# Refining a minibinder against a Nostoc DUF4440 protein

Our target is a DUF4440 domain-containing protein from Nostoc: MGASGRRYSRQYVLDEMEKRYASPEEDTWQTRDFHCLEIAAENYLVTYTLIQGTRITRRSTIWRQTPQGWKIVYHQGTVVENA

Our starting design is an 85-residue minibinder: MDLKEALDDFDSNASFFILILVKKYGIKNEKELNKFRNKALREFFKFSKEYLKDYDLSDEEIMKFMEKLFDKVVDFVAKLIKEEN

Let's look at the site. The target offers a helix carrying Val13, Met17, Arg20 and Tyr21, and strands carrying Val46, Tyr48, Trp63 and Trp70, with Trp29 and Phe34 in loops. The binder's first helix spans both regions, its second meets the strands, and its third lies mainly against the target helix.

Every structure and binding change here comes from computer prediction, with nothing measured in the lab. We compare each variant with the baseline, the best design so far.

## Phenylalanine 47 to tyrosine

With phenylalanine 47 changed to tyrosine, predicted binding is about as strong as in the baseline. Either ring, on the binder's second helix, rests against target Trp63 and Ile72, and the added hydroxyl finds no hydrogen-bond partner. We keep Phe47.

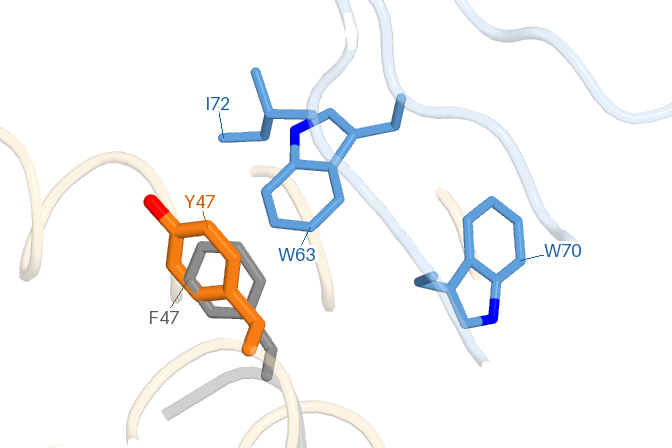
Phenylalanine 47 (gray, old) to tyrosine (orange, new), with target Trp63, Trp70 and Ile72 in blue. The close-ups each come from a single predicted structure, whose polar contacts are dashed; the text follows the consensus of the predictions, so the two can differ.

## Lysine 72 to leucine

What lysine 72 to leucine does, basically, is leave predicted binding as it was. On the third helix, lysine grazes target Trp29, whereas leucine settles against target Pro24. Binder Lys68 also gains a salt bridge to target Glu18, but these additions bring no clear benefit, so Lys72 stays.

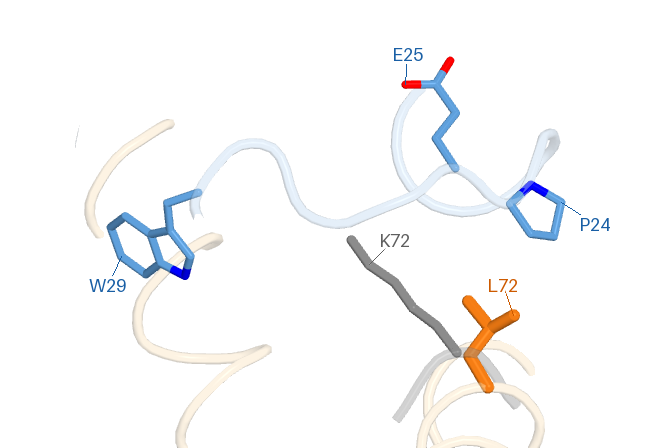
Lysine 72 to leucine, near target Pro24, Glu25 and Trp29.

## Methionine 1 to serine

Think of methionine 1 to serine as an upgrade to predicted binding. Both versions of this terminal residue only brush target Tyr8, while binder Tyr55 and Leu57 lose contact with target Tyr8 and Met17, respectively. The contacts don't explain the gain. Ser1 enters the baseline.

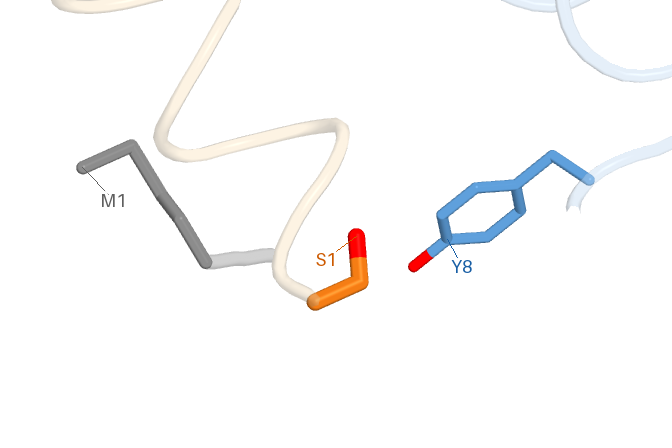
Methionine 1 to serine beside target Tyr8, with the old binder overlaid on the new pose.

## Serine 12 to leucine

Our summary for serine 12 to leucine is a neutral change in modelled binding. On the first helix, serine hardly reaches target Trp29, while the larger, nonpolar leucine lies against its ring. That sensible pairing isn't enough here, and the baseline stands.

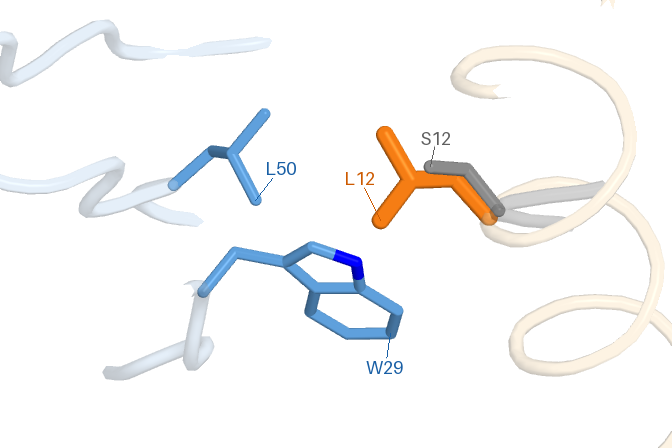
Serine 12 to leucine, with target Trp29 and Leu50.

## Asparagine 13 to arginine and aspartate 56 to glutamate

The binder with asparagine 13 to arginine and aspartate 56 to glutamate is predicted to underperform the baseline. Arg13 keeps asparagine's contact with target Trp63 and adds Ile72. In the binder's loop, Glu56 preserves the backbone hydrogen bond to target Arg10. A positive charge against nonpolar side chains may be costly, though we can't separate the substitutions. Neither is kept.

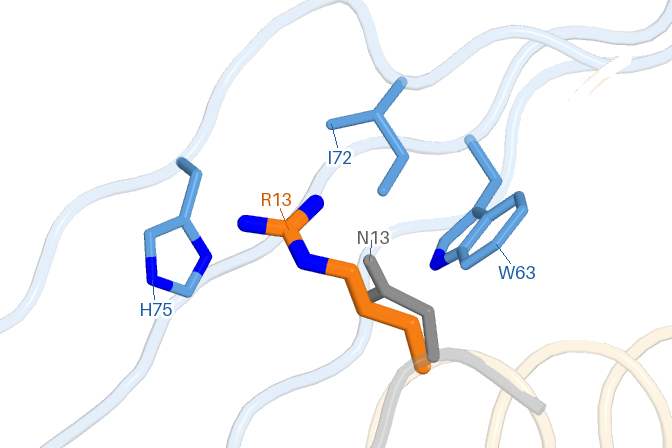
Asparagine 13 to arginine, with target Trp63, Ile72 and His75.

## Aspartate 11 to glutamate and phenylalanine 65 to leucine

We evaluate aspartate 11 to glutamate together with phenylalanine 65 to leucine, and the computed call is unfavorable. Binder Glu11 retains the salt bridge to target Arg20 and touches Trp29, but gives up aspartate's hydrogen bond and packing with Tyr21. On the third helix, Leu65 still meets target Leu14 and Met17 but no longer reaches Glu18 or Tyr21.

Both positions thus let go of target Tyr21, a plausible cause, although polar links to target Arg10 and Glu18 also disappear elsewhere. We keep Asp11 and Phe65.

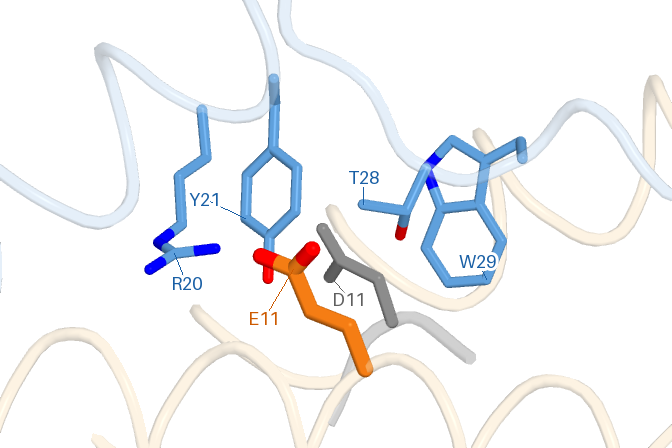
Aspartate 11 to glutamate, with target Arg20, Tyr21, Thr28 and Trp29.

## Lysine 46 to arginine

In the lysine 46 to arginine variant, the modelled hold on the target is about as strong as the baseline's. From the second helix, lysine skims target Gln68 and Gly69, while arginine hydrogen-bonds to the Gln68 backbone. Perhaps that bond merely replaces one with water. Lys46 remains.

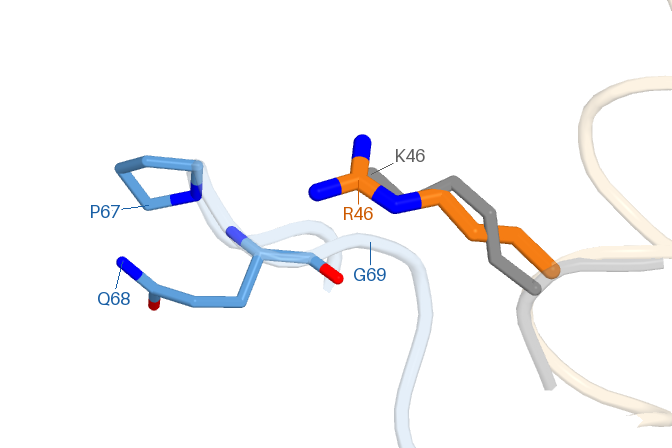
Lysine 46 to arginine, near target Pro67, Gln68 and Gly69.

## Serine 58 to alanine

Serine 58 to alanine basically leaves predicted binding where it was. This loop position makes only glancing contact with target Arg10, with or without its hydroxyl, so there seems little to lose or gain. The baseline is unchanged.

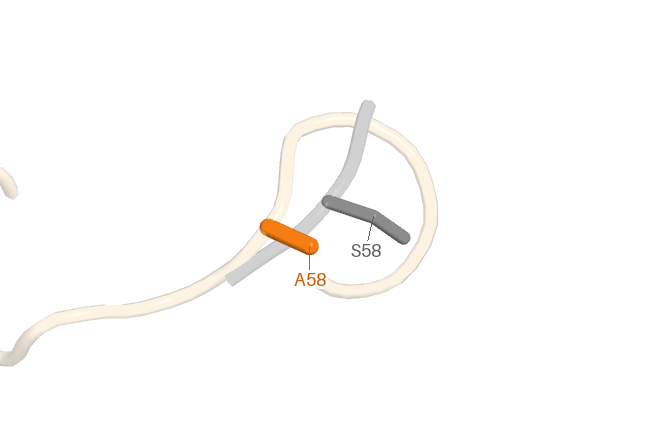
Serine 58 to alanine, with no target residue close enough to be drawn.

## Serine 12 to leucine and tyrosine 55 to phenylalanine

Think of serine 12 to leucine plus tyrosine 55 to phenylalanine as neutral for predicted binding. Leu12 reaches target Trp29 and Leu50, where serine only grazes Trp29. In the binder's loop, Phe55 keeps tyrosine's contact with target Val13 and adds Tyr8. The extra nonpolar contact makes no clear difference, and we carry neither forward.

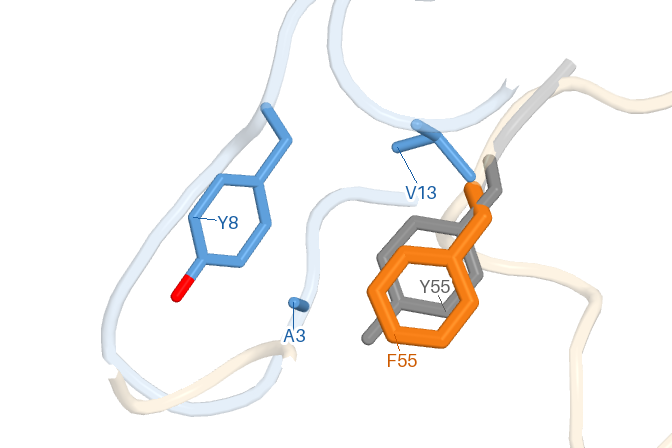
Tyrosine 55 to phenylalanine, with target Ala3, Tyr8 and Val13.

## Phenylalanine 16 to glutamate

The summary for phenylalanine 16 to glutamate is a large improvement in predicted binding. On the first helix, phenylalanine sits among target Phe34, Val46, Tyr48 and Trp63. Glutamate gives up Phe34, keeps the others, and forms hydrogen bonds with target Tyr48, Thr61 and Trp63.

Why would a charge suit such an aromatic patch? Tyrosine and threonine carry hydroxyls, and tryptophan has a ring NH. A carboxylate can accept hydrogen bonds from them all, which probably repays the cost of leaving water. Glu16 joins Ser1 in the baseline.

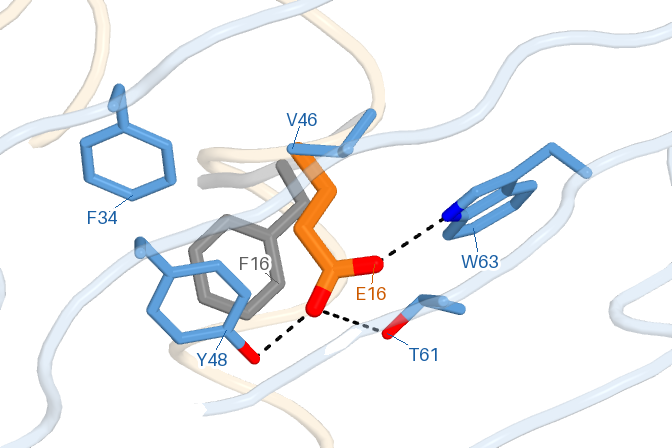
Phenylalanine 16 to glutamate, among target Phe34, Val46, Tyr48, Thr61 and Trp63.

## Serine 12 to leucine and serine 15 to isoleucine

The binder with serine 12 to leucine and serine 15 to isoleucine is predicted to outbind the baseline. Leu12 trades serine's hydrogen bond to target Trp29 and contact with Tyr48 for nonpolar contact with Trp29 and Leu50. One helical turn along, Ile15 keeps serine's contact with target Phe34 and adds Trp29. Binder Asp8 now hydrogen-bonds to target Trp29 instead of Gln52.

The pair may work by enclosing that tryptophan. We can't credit either substitution, since Ile15 isn't tested alone and the earlier neutral Leu12 variants lack Glu16. Both are carried forward.

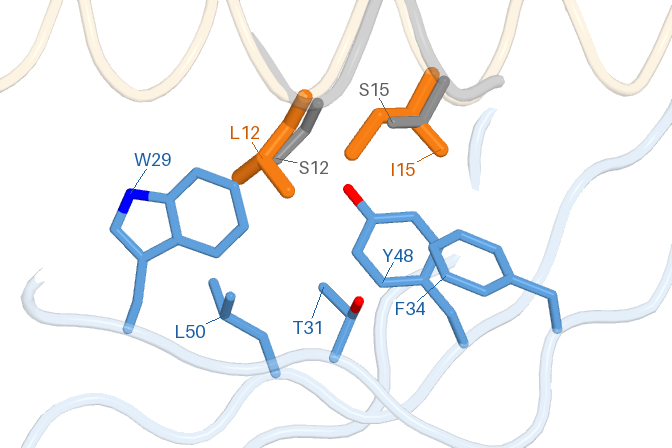
Serine 12 to leucine and serine 15 to isoleucine, with target Trp29, Phe34, Tyr48 and Leu50.

## Asparagine 13 to glutamine

We assess asparagine 13 to glutamine, and the computed call is neutral. The longer amide keeps target Trp63 and reaches Ile72. Arginine makes those same contacts, so they seem to offer little in themselves, and an uncharged side chain may be easier to accommodate. Asn13 stays.

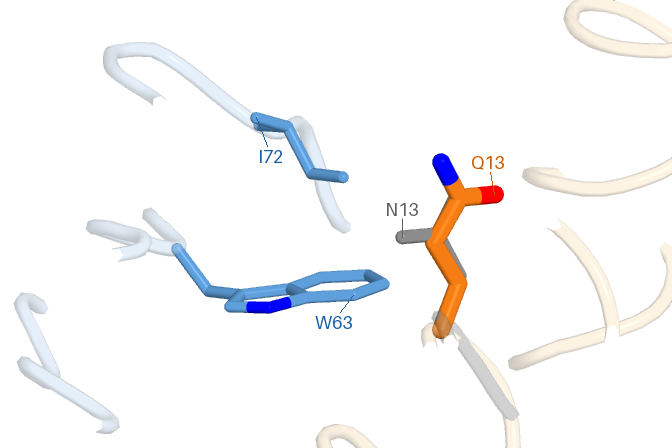
Asparagine 13 to glutamine, beside target Trp63 and Ile72.

## Phenylalanine 65 to arginine and leucine 80 to aspartate

In the variant with phenylalanine 65 to arginine and leucine 80 to aspartate, predicted binding is weaker than in the baseline. Binder Arg65 still touches target Met17 and Tyr21, and hydrogen-bonds to the Met17 backbone, but it loses Leu14 and Glu18 and brings positive charge near Arg20. Farther along the third helix, Asp80 loses leucine's contact with target Phe34. Repulsion and lost packing could both contribute, and we keep neither substitution.

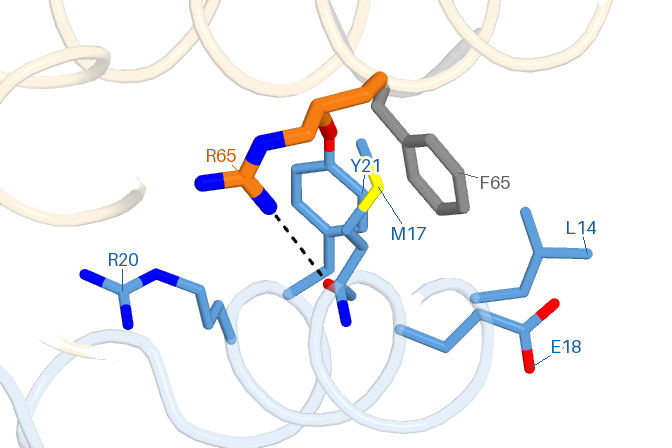
Phenylalanine 65 to arginine, with target Leu14, Met17, Glu18, Arg20 and Tyr21.

## Aspartate 56 to glycine

What aspartate 56 to glycine does is leave expected binding essentially as it was. Removing this loop side chain costs its packing against target Arg10, but the backbone hydrogen bond to that residue survives. The side chain therefore looks dispensable, though the baseline retains Asp56.

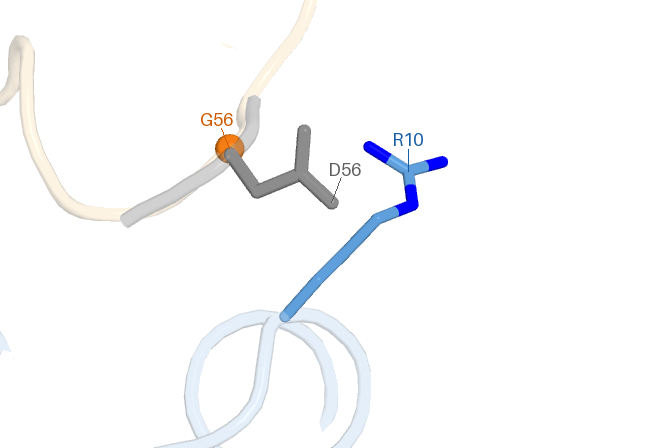
Aspartate 56 to glycine, beside target Arg10.

## Glutamate 84 to glutamine and asparagine 85 to glutamine

Think of glutamate 84 to glutamine and asparagine 85 to glutamine as a neutral pair in the prediction. Neither original residue, at the binder's far end, holds steady contact with the target. Afterward, Gln84 just brushes target Phe34 and Gln85 remains uninvolved. We adopt neither.

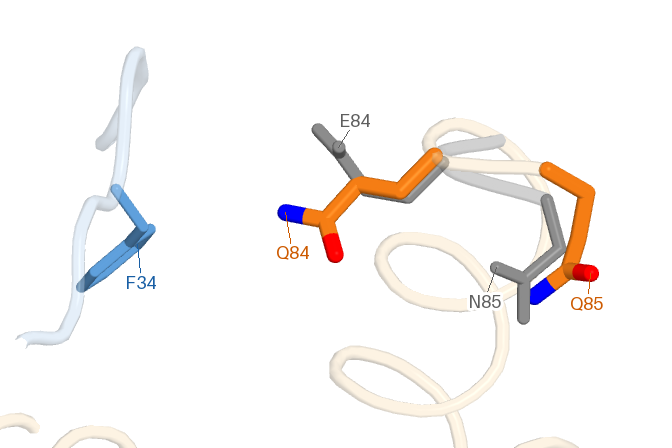
Glutamate 84 and asparagine 85, each to glutamine, with target Phe34.

## Phenylalanine 76 to lysine

In summary, phenylalanine 76 to lysine is a neutral change for modelled binding. This third-helix position exchanges ring contact with target Phe34 for a salt bridge to target Asp27. These very different interactions may roughly balance. Phe76 stays.

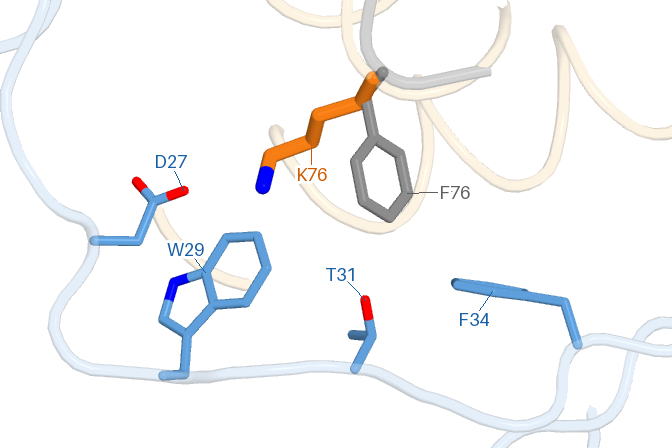
Phenylalanine 76 to lysine, with target Asp27, Trp29, Thr31 and Phe34.

## Leucine 80 to isoleucine

The binder with leucine 80 to isoleucine roughly matches the baseline in predicted binding. Both side chains lean against target Phe34, which suggests that this contact tolerates either branching pattern. We keep Leu80.

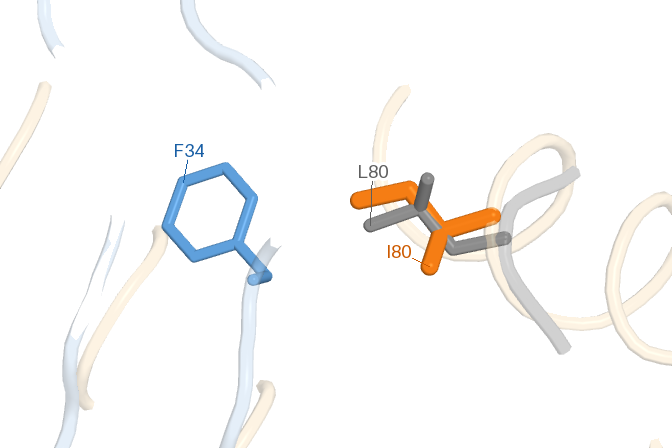
Leucine 80 to isoleucine, beside target Phe34.

## Tyrosine 55 to leucine

We evaluate tyrosine 55 to leucine, and the predicted effect on binding is neutral. Leucine preserves the loop's contact with target Val13 and adds Ala3, which binder Ala6 and Tyr51 now also touch. Meanwhile, binder Lys4 loses its hydrogen bond to target Thr28. An aromatic ring appears optional here, and the baseline stands.

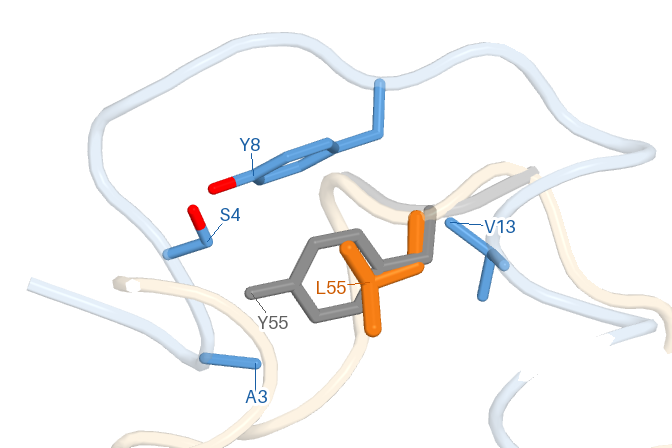
Tyrosine 55 to leucine, with target Ala3, Ser4, Tyr8 and Val13.

## The resulting design and what the target wants

Our best design combines methionine 1 to serine, serine 12 to leucine, serine 15 to isoleucine and phenylalanine 16 to glutamate. It is predicted to bind far better than the starting design, with a confidently modelled interface.

Here is its sequence: SDLKEALDDFDLNAIEFILILVKKYGIKNEKELNKFRNKALREFFKFSKEYLKDYDLSDEEIMKFMEKLFDKVVDFVAKLIKEEN

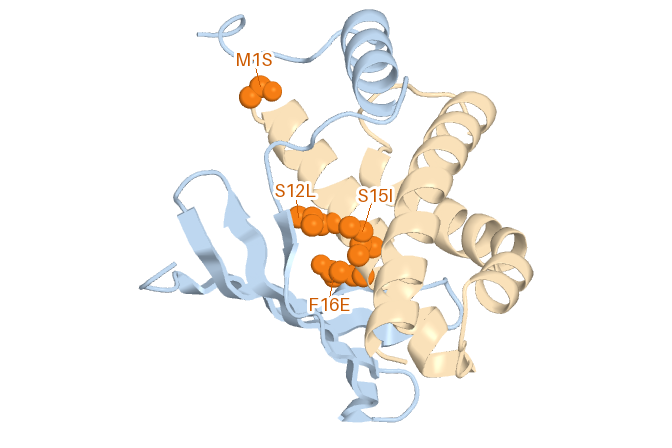
The final complex, with the target pale blue, the binder pale orange and side chains that differ from the start as orange spheres.

So what do the predictions favor? Above all, they favor glutamate at binder position 16, accepting hydrogen bonds from target Tyr48, Thr61 and Trp63. Alongside it, they favor branched nonpolar residues at positions 12 and 15 together, against target Trp29, Phe34 and Leu50. Serine at position 1 also helps, for reasons the contacts don't reveal.

Against the target helix, they favor keeping binder Asp11, paired with target Arg20 and Tyr21, and the broad ring of binder Phe65, although that evidence comes from paired substitutions. Binder Leu3, Leu7, Phe17 and Ile20 supply further nonpolar contact, and Asp8 and Glu61 supply salt bridges, but none of these is varied.

With the same caution about pairs, the predictions argue against arginine at binder position 13 or 65, losing contact with target Tyr21, and replacing the nonpolar side chain at binder position 80 with aspartate. Added contacts from binder positions 46, 55 and 72 change little. The largest predicted gain comes from giving the polar groups in the target's aromatic patch a partner.